Mutations in a minibinder against a DUF6318 family protein

The target is a DUF6318 family protein from Intrasporangiaceae, possibly a single domain of it, with the sequence: MSSSATTSPPSPTAAVSIPAAARQHTEEGAKAFAKFYLLTYSKSAFSADAASLEALSSDSCGGCKSLIDLVNGYRAKNQHVDRVALTVDTTMLRPEGTSERPVVDVLAKDARKQVLNADGSVAKVVAAASINFRLTMRWDDNNWEVDDLRVAQ

The site consists mainly of strands, including target D89 to R94, D105, L107 to K109 and S130 to R134, bordered by the loop residues P95, E96, A152 and Q153.

The starting binder has 64 residues: MKKRYYLFVDVFDSVEEAKKYSKYYKKLVKKLGKNKSGVRVIYSFYYLEDNKIFFYGFIEEEED

Structure prediction before any mutation:
């Protein structure tokens, strides 16, 4: 009879491993962070674990909450996405942004993917898409945080 | 042959603001088109009440 038990509670780590390029208070850093955020979303859907995504999101970001809620929904149903489906074609700084609050368009491709049930059966097929994400970020003395996220239709 | 689209929508308060974004979208299309994926832009401008300009467009892209 197995008696092995977890010796520590599951805790999401507050620290996310943010690439060095995405930790810089520069235009290139903002673009790198925007890309990293969306790739983190895609990984979170694969793992059904929103902890990293939450750590990068402002509490006031409704679009961030929508993505977090989607991932938490998978977790609640014991589902996950079958792959890390998102790739980024390009990032561009929008003219209305500032160095403290940049706005970045991220043009990304979401490959065809499946939502899998715990038993491996397919709950849903999600068609491939090209998506223009628009992220507003702010610098908080140490790192970027996403403050607004919208899909440009 | 399959086609994909990036959709973008902006609303501007003036023609001057809209012209600023014309340069932005030209750069975006050029950056997307560097890999010869059949990229082209289809876009429209509209006037709304209160002198707002509603702008939307599609960046069309062909798959291999």
């Amino acid at each position: 009879m197995s008696s092995s038990a977890t010796t520590s509670p599951p805790s999401p780590t507050a620290a996310v491993s943010i690439p060095a390029a995405a930790r810089q208070h520069t235009e290139e850093g903002a673009k790198a962070f925007a890309k990293f955020y969306l790739l983190t979303y895609s990984k979170s859907a694969f793992s059904a674990d929103a902890a990293s995504l939450e750590a990068l999101s402002s509490d006031s970001c409704g679009g961030c909450k929508s993505l977090i809620d989607l991932v938490n929904g998978y977790r609640a149903k014991n589902q996950h996405v079958d792959r890390v489906a998102l790739t980024v074609d390009t990032t561009m700084l929008r003219p209305e942004g500032t160095s403290e609050r940049p706005v970045v368009d991220v043009l990304a491709k979401d490959a065809r993917k499946q939502v899998l049930n715990a038993d491996g059966s397919v709950a849903k097929v999600v068609a491939a898409a090209s998506i223009n994400f628009r992220l507003t970020m702010r610098w908080d003395d140490n790192n970027w945080e996403v403050d607004d996220l919208r899909v440009a239709q | 042959m399959k086609k994909r689209y990036y959709l973008f929508v902006d609303v501007f308060d003036s023609v001057e603001e809209a012209k600023k974004y014309s340069k932005y979208y030209k750069k975006l299309v050029k950056k997307l088109g560097k890999n010869k994926s059949g990229v082209r832009v289809i876009y429209s401008f509209y006037y709304l009440e209160d002198n707002k300009i509603f702008f939307y467009g599609f960046i069309e892209e062909e798959e291999d």

Its first strand and its helix face the site. Each mutant is made from, and compared with, the best design so far. All structures and outcomes here are computed predictions, untested in the laboratory.

The first mutant changes I to L at position 59, a third-strand residue with no steady target contact. It ranks far worse and is discarded. The binder can no longer be placed reliably on the target, a result the contacts do not explain.

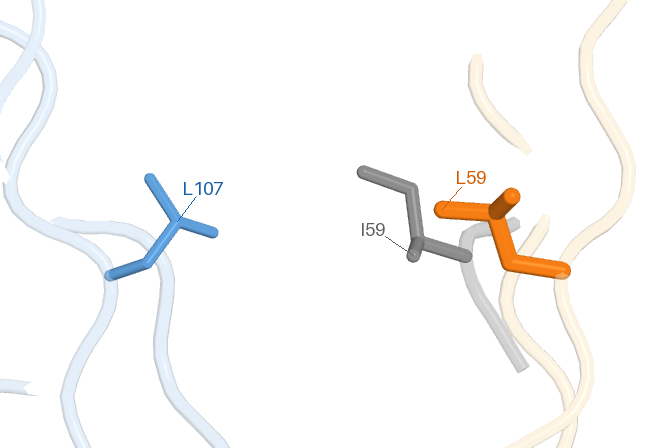
I to L at position 59, with the old side chain gray, the new one orange and target L107 blue. Here and below, any dashes link polar atoms that lie close in one sampled model; some don't hold up in repeat predictions, and the text doesn't count them.

The next mutant combines Y to L at position 24 with I to V at position 59. In the helix, Y24 rests against target M92, R94 and P95 and hydrogen bonds to target D105. The predicted effect is strongly negative, and the binder's placement becomes uncertain. Leucine cannot supply tyrosine's hydrogen bond, though either mutation could be responsible.

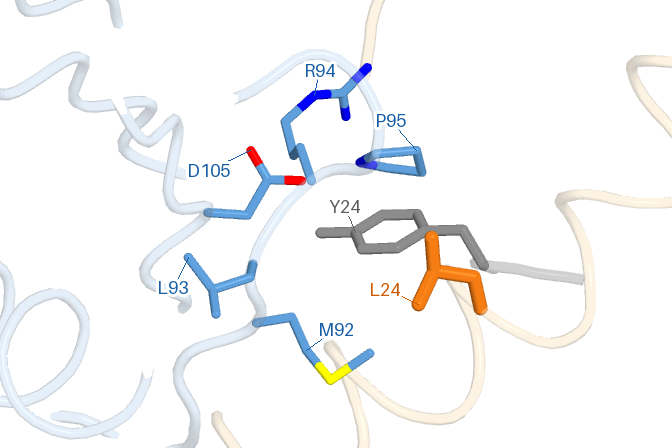
Y to L at position 24, overlaid on the earlier pose, with target M92, R94, P95 and D105.

D to S at position 10 is paired with Y to W at position 24. On the first strand, D10 forms salt bridges with target R94 and R134. This pair ranks far worse, yielding no dependable complex. Losing the negative charge between two arginines may matter, as may tryptophan's bulk.

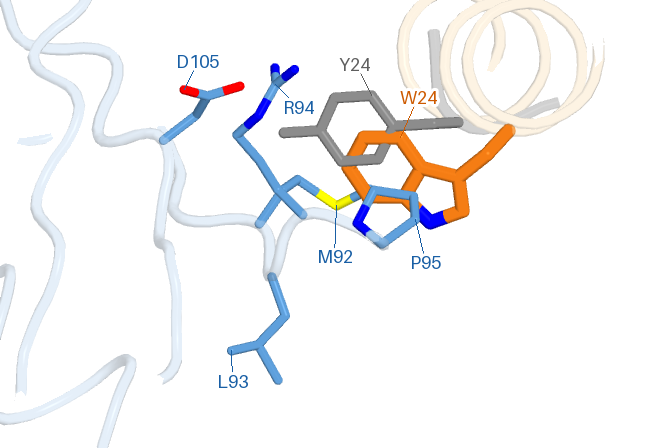
Y to W at position 24, overlaid on the earlier pose, with target M92, R94, P95 and D105.

V to I at position 15, in the helix, comes with S to F at position 44, in the second strand. Neither original residue steadily touches the target. The mutant ranks better, and both mutations are kept. The new side chains also lack target contacts, so any benefit may come through the binder's own packing.

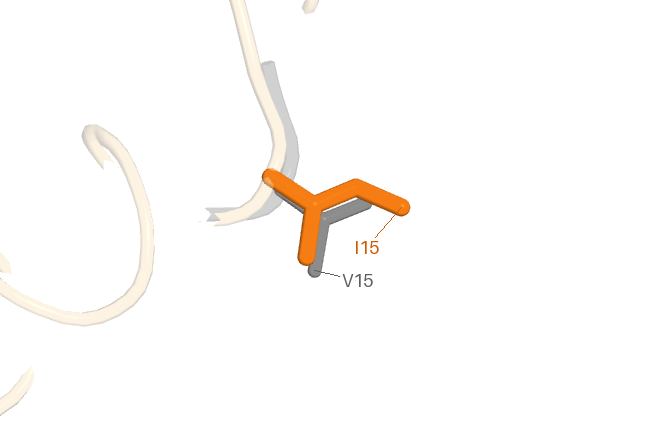
V to I at position 15, with no target residue nearby.

L to N at position 7 accompanies K to I at position 20. L7, on the first strand, lies against target A152 and Q153, while the helical K20 meets target P95. The predicted effect is positive, and both carry forward. N7 only grazes the target, and I20 keeps the proline contact, which plausibly suits a nonpolar side chain. Binder Y6 and Y24 gain hydrogen bonds to the target backbone at A108 and M92, and binder K36 reaches target D89. Neither mutation can be credited alone.

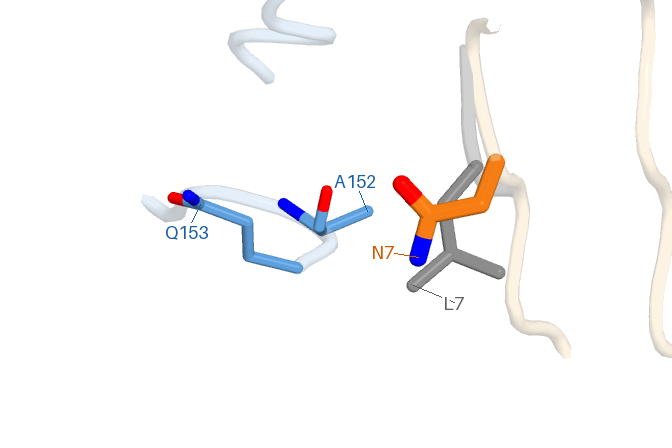
L to N at position 7, with target A152 and Q153.

V to E at position 9 replaces a first-strand residue that just brushes target R134 and A152. It is predicted to stabilize the complex and is retained. The E9 backbone hydrogen bonds to target R134, and its negative side chain may complement that arginine. The two hydrogen bonds gained in the previous mutant are lost.

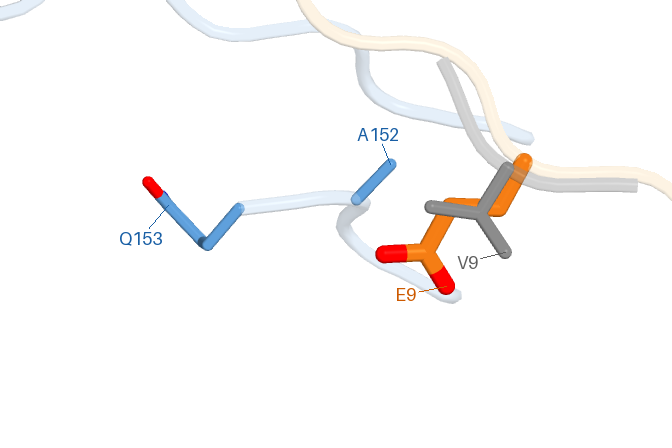
V to E at position 9, with target A152 and Q153.

K to R at position 31 alters a helix residue that hydrogen bonds to the backbone of target T91, touches target M92 and sits near the target's own K31. The mutant ranks far worse, with no reliable placement. Arginine preserves the like-charge pairing, and its broader tip may fit poorly.

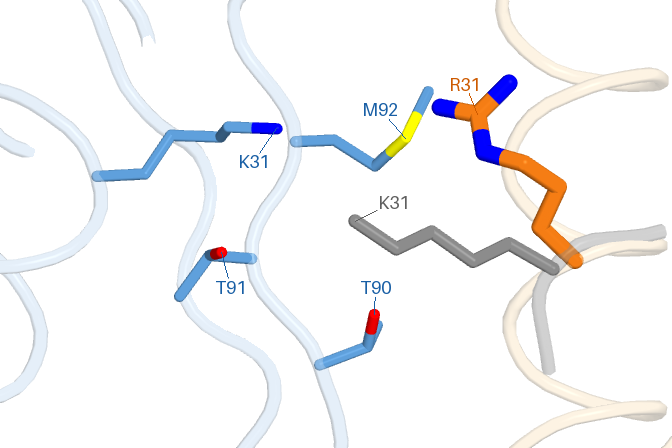
K to R at position 31, overlaid on the earlier pose, with target K31, T90, T91 and M92.

K to Q at position 36 neutralizes a loop residue that at this stage has no steady target contact. The predicted effect is negative, so lysine stays. Q36 makes no contact either. Binder F8 loses its contact with target N132 and the helix contacts shift, but no clear cause emerges.

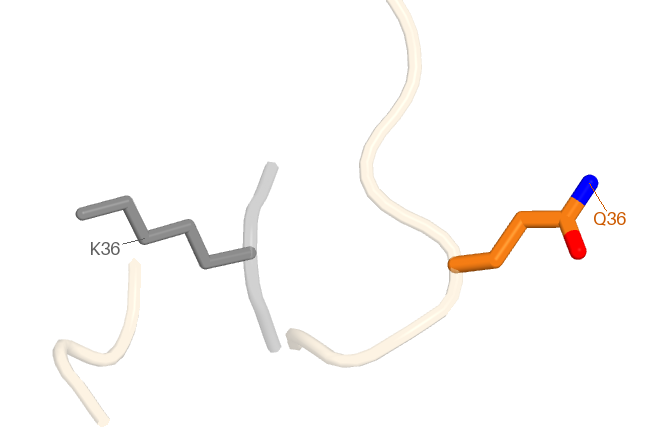
K to Q at position 36, with the old binder overlaid on the new pose and no target residue nearby.

A to L at position 18 enlarges a helix residue outside the interface. It ranks worse and is dropped. L18 also stays clear of the target, while binder K27 replaces binder K31 against target M92. The added bulk may nudge the helix.

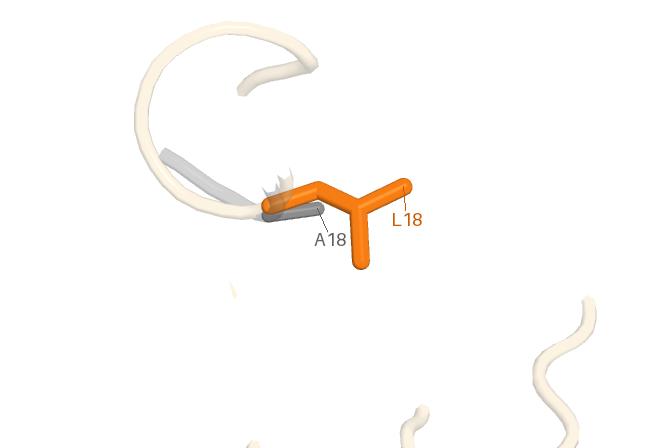
A to L at position 18, with no target residue nearby.

Y to S at position 5 and F to L at position 8 both alter the first strand. Y5 grazes target S130, and F8 lies against target L107 and N132. Together they are predicted to destabilize the complex greatly, leaving its arrangement unresolved. Removing both rings may undermine the strand, but their effects are not separated here.

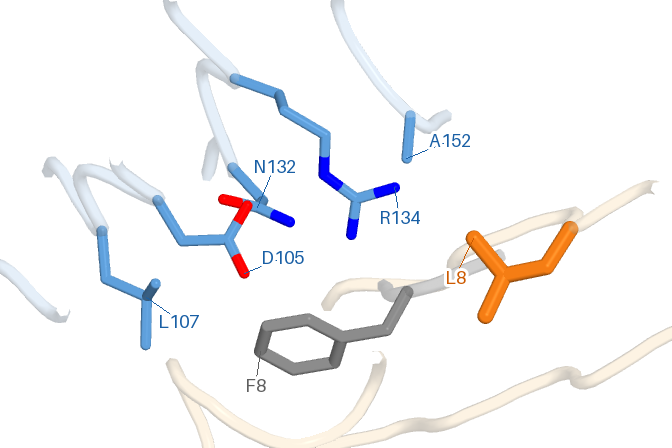
F to L at position 8, overlaid on the earlier pose, with target D105, L107, N132 and R134.

Y to H at position 24 is combined with L to Y at position 32. Y24 still bonds to target D105, while L32, farther along the helix, contacts target T90 and L107. The mutant ranks far worse and cannot be positioned with confidence. Histidine may fall short of the aspartate, or the new tyrosine may crowd the interface.

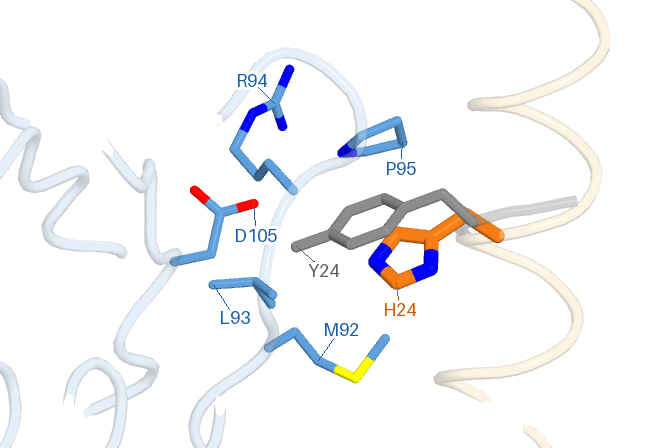
Y to H at position 24, overlaid on the earlier pose, with target M92, R94, P95 and D105.

R to M at position 4 comes with L to G at position 28. First-strand R4 touches target A128 and A129, and helical L28 covers target M92 and L107. The predicted effect is strongly negative, with no well-defined complex. Glycine removes nonpolar packing and tends to loosen helices, although the lost arginine could also contribute.

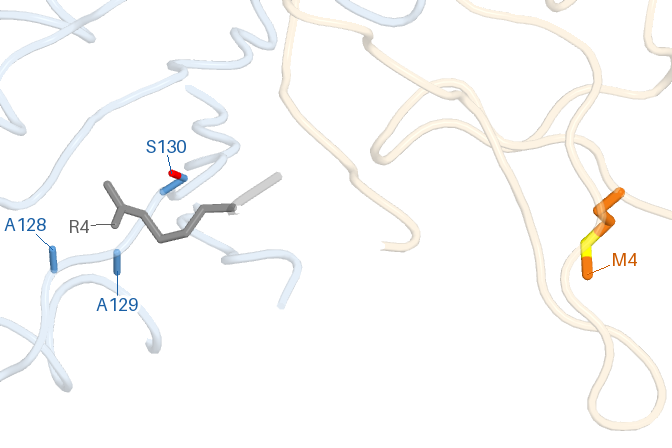
R to M at position 4, overlaid on the earlier pose, with target A128, A129 and S130.

F to Y at position 8 adds a hydroxyl to the ring beside target L107 and N132. This ranks far worse. Y8 hydrogen bonds to target N132 but no longer packs against the leucine, and binder Y6 and E9 lose their bonds to target D89 and R134. The new bond apparently comes at the expense of neighboring interactions.

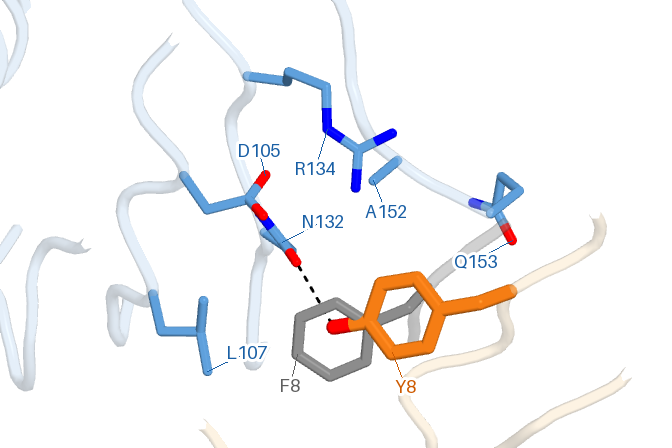
F to Y at position 8, with target D105, L107, N132 and R134.

I to L at position 59 returns alongside E to V at position 61, also in the third strand. I59 lacks target contacts, whereas E61 forms a salt bridge with target K109 and a hydrogen bond with target S130. The pair ranks better and becomes the best design so far. Neither new residue steadily touches the target, but binder R4 gains a salt bridge to target D89, binder L32 meets the same aspartate, and binder Y6 regains its bond to target A108. Removing the glutamate may free R4. Since L59 fared badly alone in the starting design, its effect seems to depend on context.

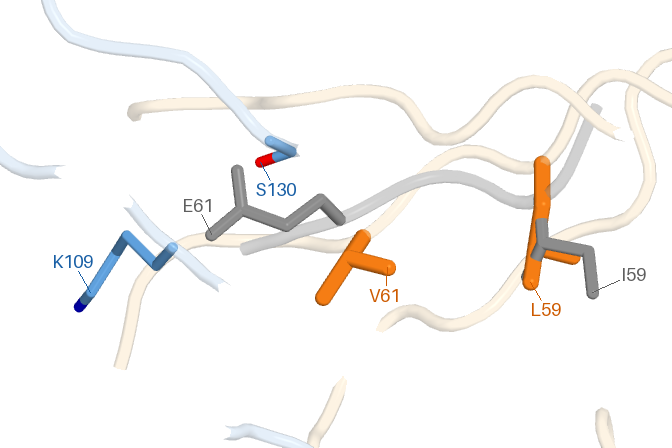
E to V at position 61 and I to L at position 59, with target K109 and S130.

F to W at position 8 is tried with Y to L at position 21. F8 still meets target L107 and N132, while helical Y21 lies along target R94 to E96, hydrogen bonding to the glutamate's side chain and backbone. A large destabilization is predicted, and no trustworthy placement remains. Leucine cannot make those bonds, and tryptophan may be too large.

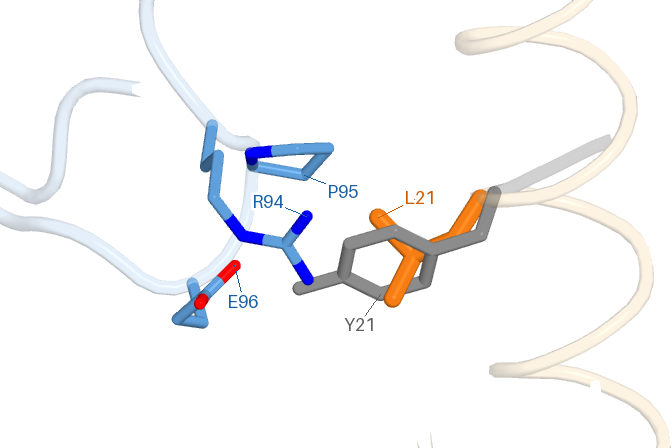
Y to L at position 21, overlaid on the earlier pose, with target R94, P95 and E96.

F to L at position 8, now alone, removes the ring that contacts target L107 and N132. The predicted effect is positive, and leucine is kept. L8 only skims target N132, but binder Y6 settles against target D89, and binder Y24 and K27 regain a hydrogen bond and packing, respectively, at target M92. A smaller side chain may let its neighbors seat better. This casts suspicion on the serine at position 5 in the earlier pair, although the background has since changed.

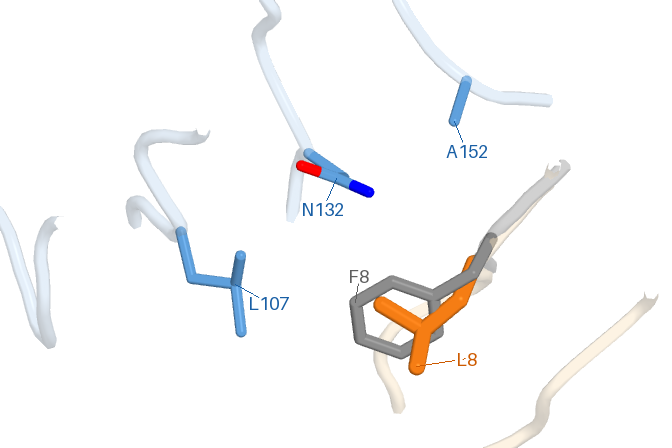
F to L at position 8, with target L107, N132 and A152.

N to S at position 35 shortens a helix residue that hydrogen bonds to target T90 and the backbone of target D89. The mutant ranks far worse and is rejected. Its placement is uncertain, perhaps because serine cannot span both partners as the amide does.

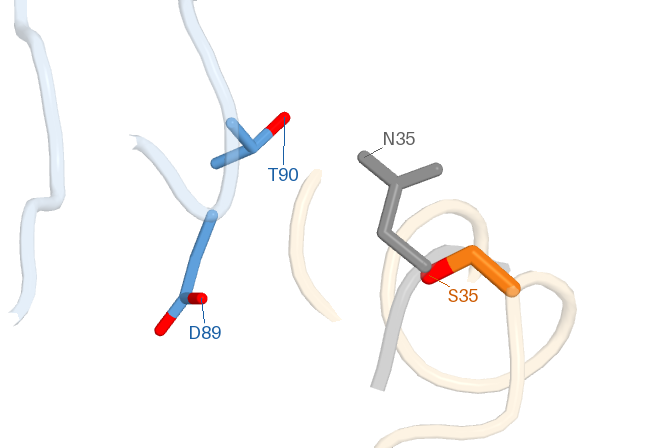
N to S at position 35, overlaid on the earlier pose, with target D89 and T90.

The best design overall carries N7, L8, E9, I15, I20, F44, L59 and V61. It ranks far better than the start and has a confidently predicted interface. Its sequence is: MKKRYYNLEDVFDSIEEAKIYSKYYKKLVKKLGKNKSGVRVIYFFYYLEDNKIFFYGFLEVEED

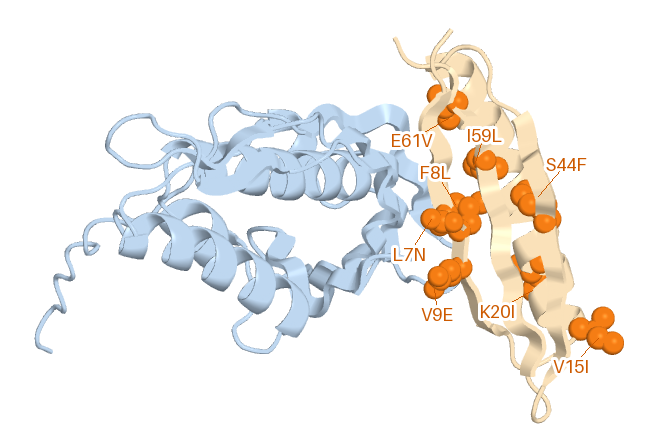
The final complex, with the target pale blue, the binder pale orange and the mutated side chains as orange spheres.

The predictions favor a helix with tyrosines at positions 21 and 24, which pack around target P95 and hydrogen bond to target E96 and D105. Leucines at 28 and 32 cover target L107, and asparagine at 35 bonds to target D89 and T90. Of these, only position 35 is tested alone. On the first strand, the favored design places R4 and Y6 beside target D89, and the acidic E9 and D10 near target R134, with D10 also pairing with target R94. Position 8 does best with a modest nonpolar side chain such as leucine. The predictions disfavor tyrosine at 8, arginine at 31 and serine at 35, and less strongly leucine at 18 and glutamine at 36.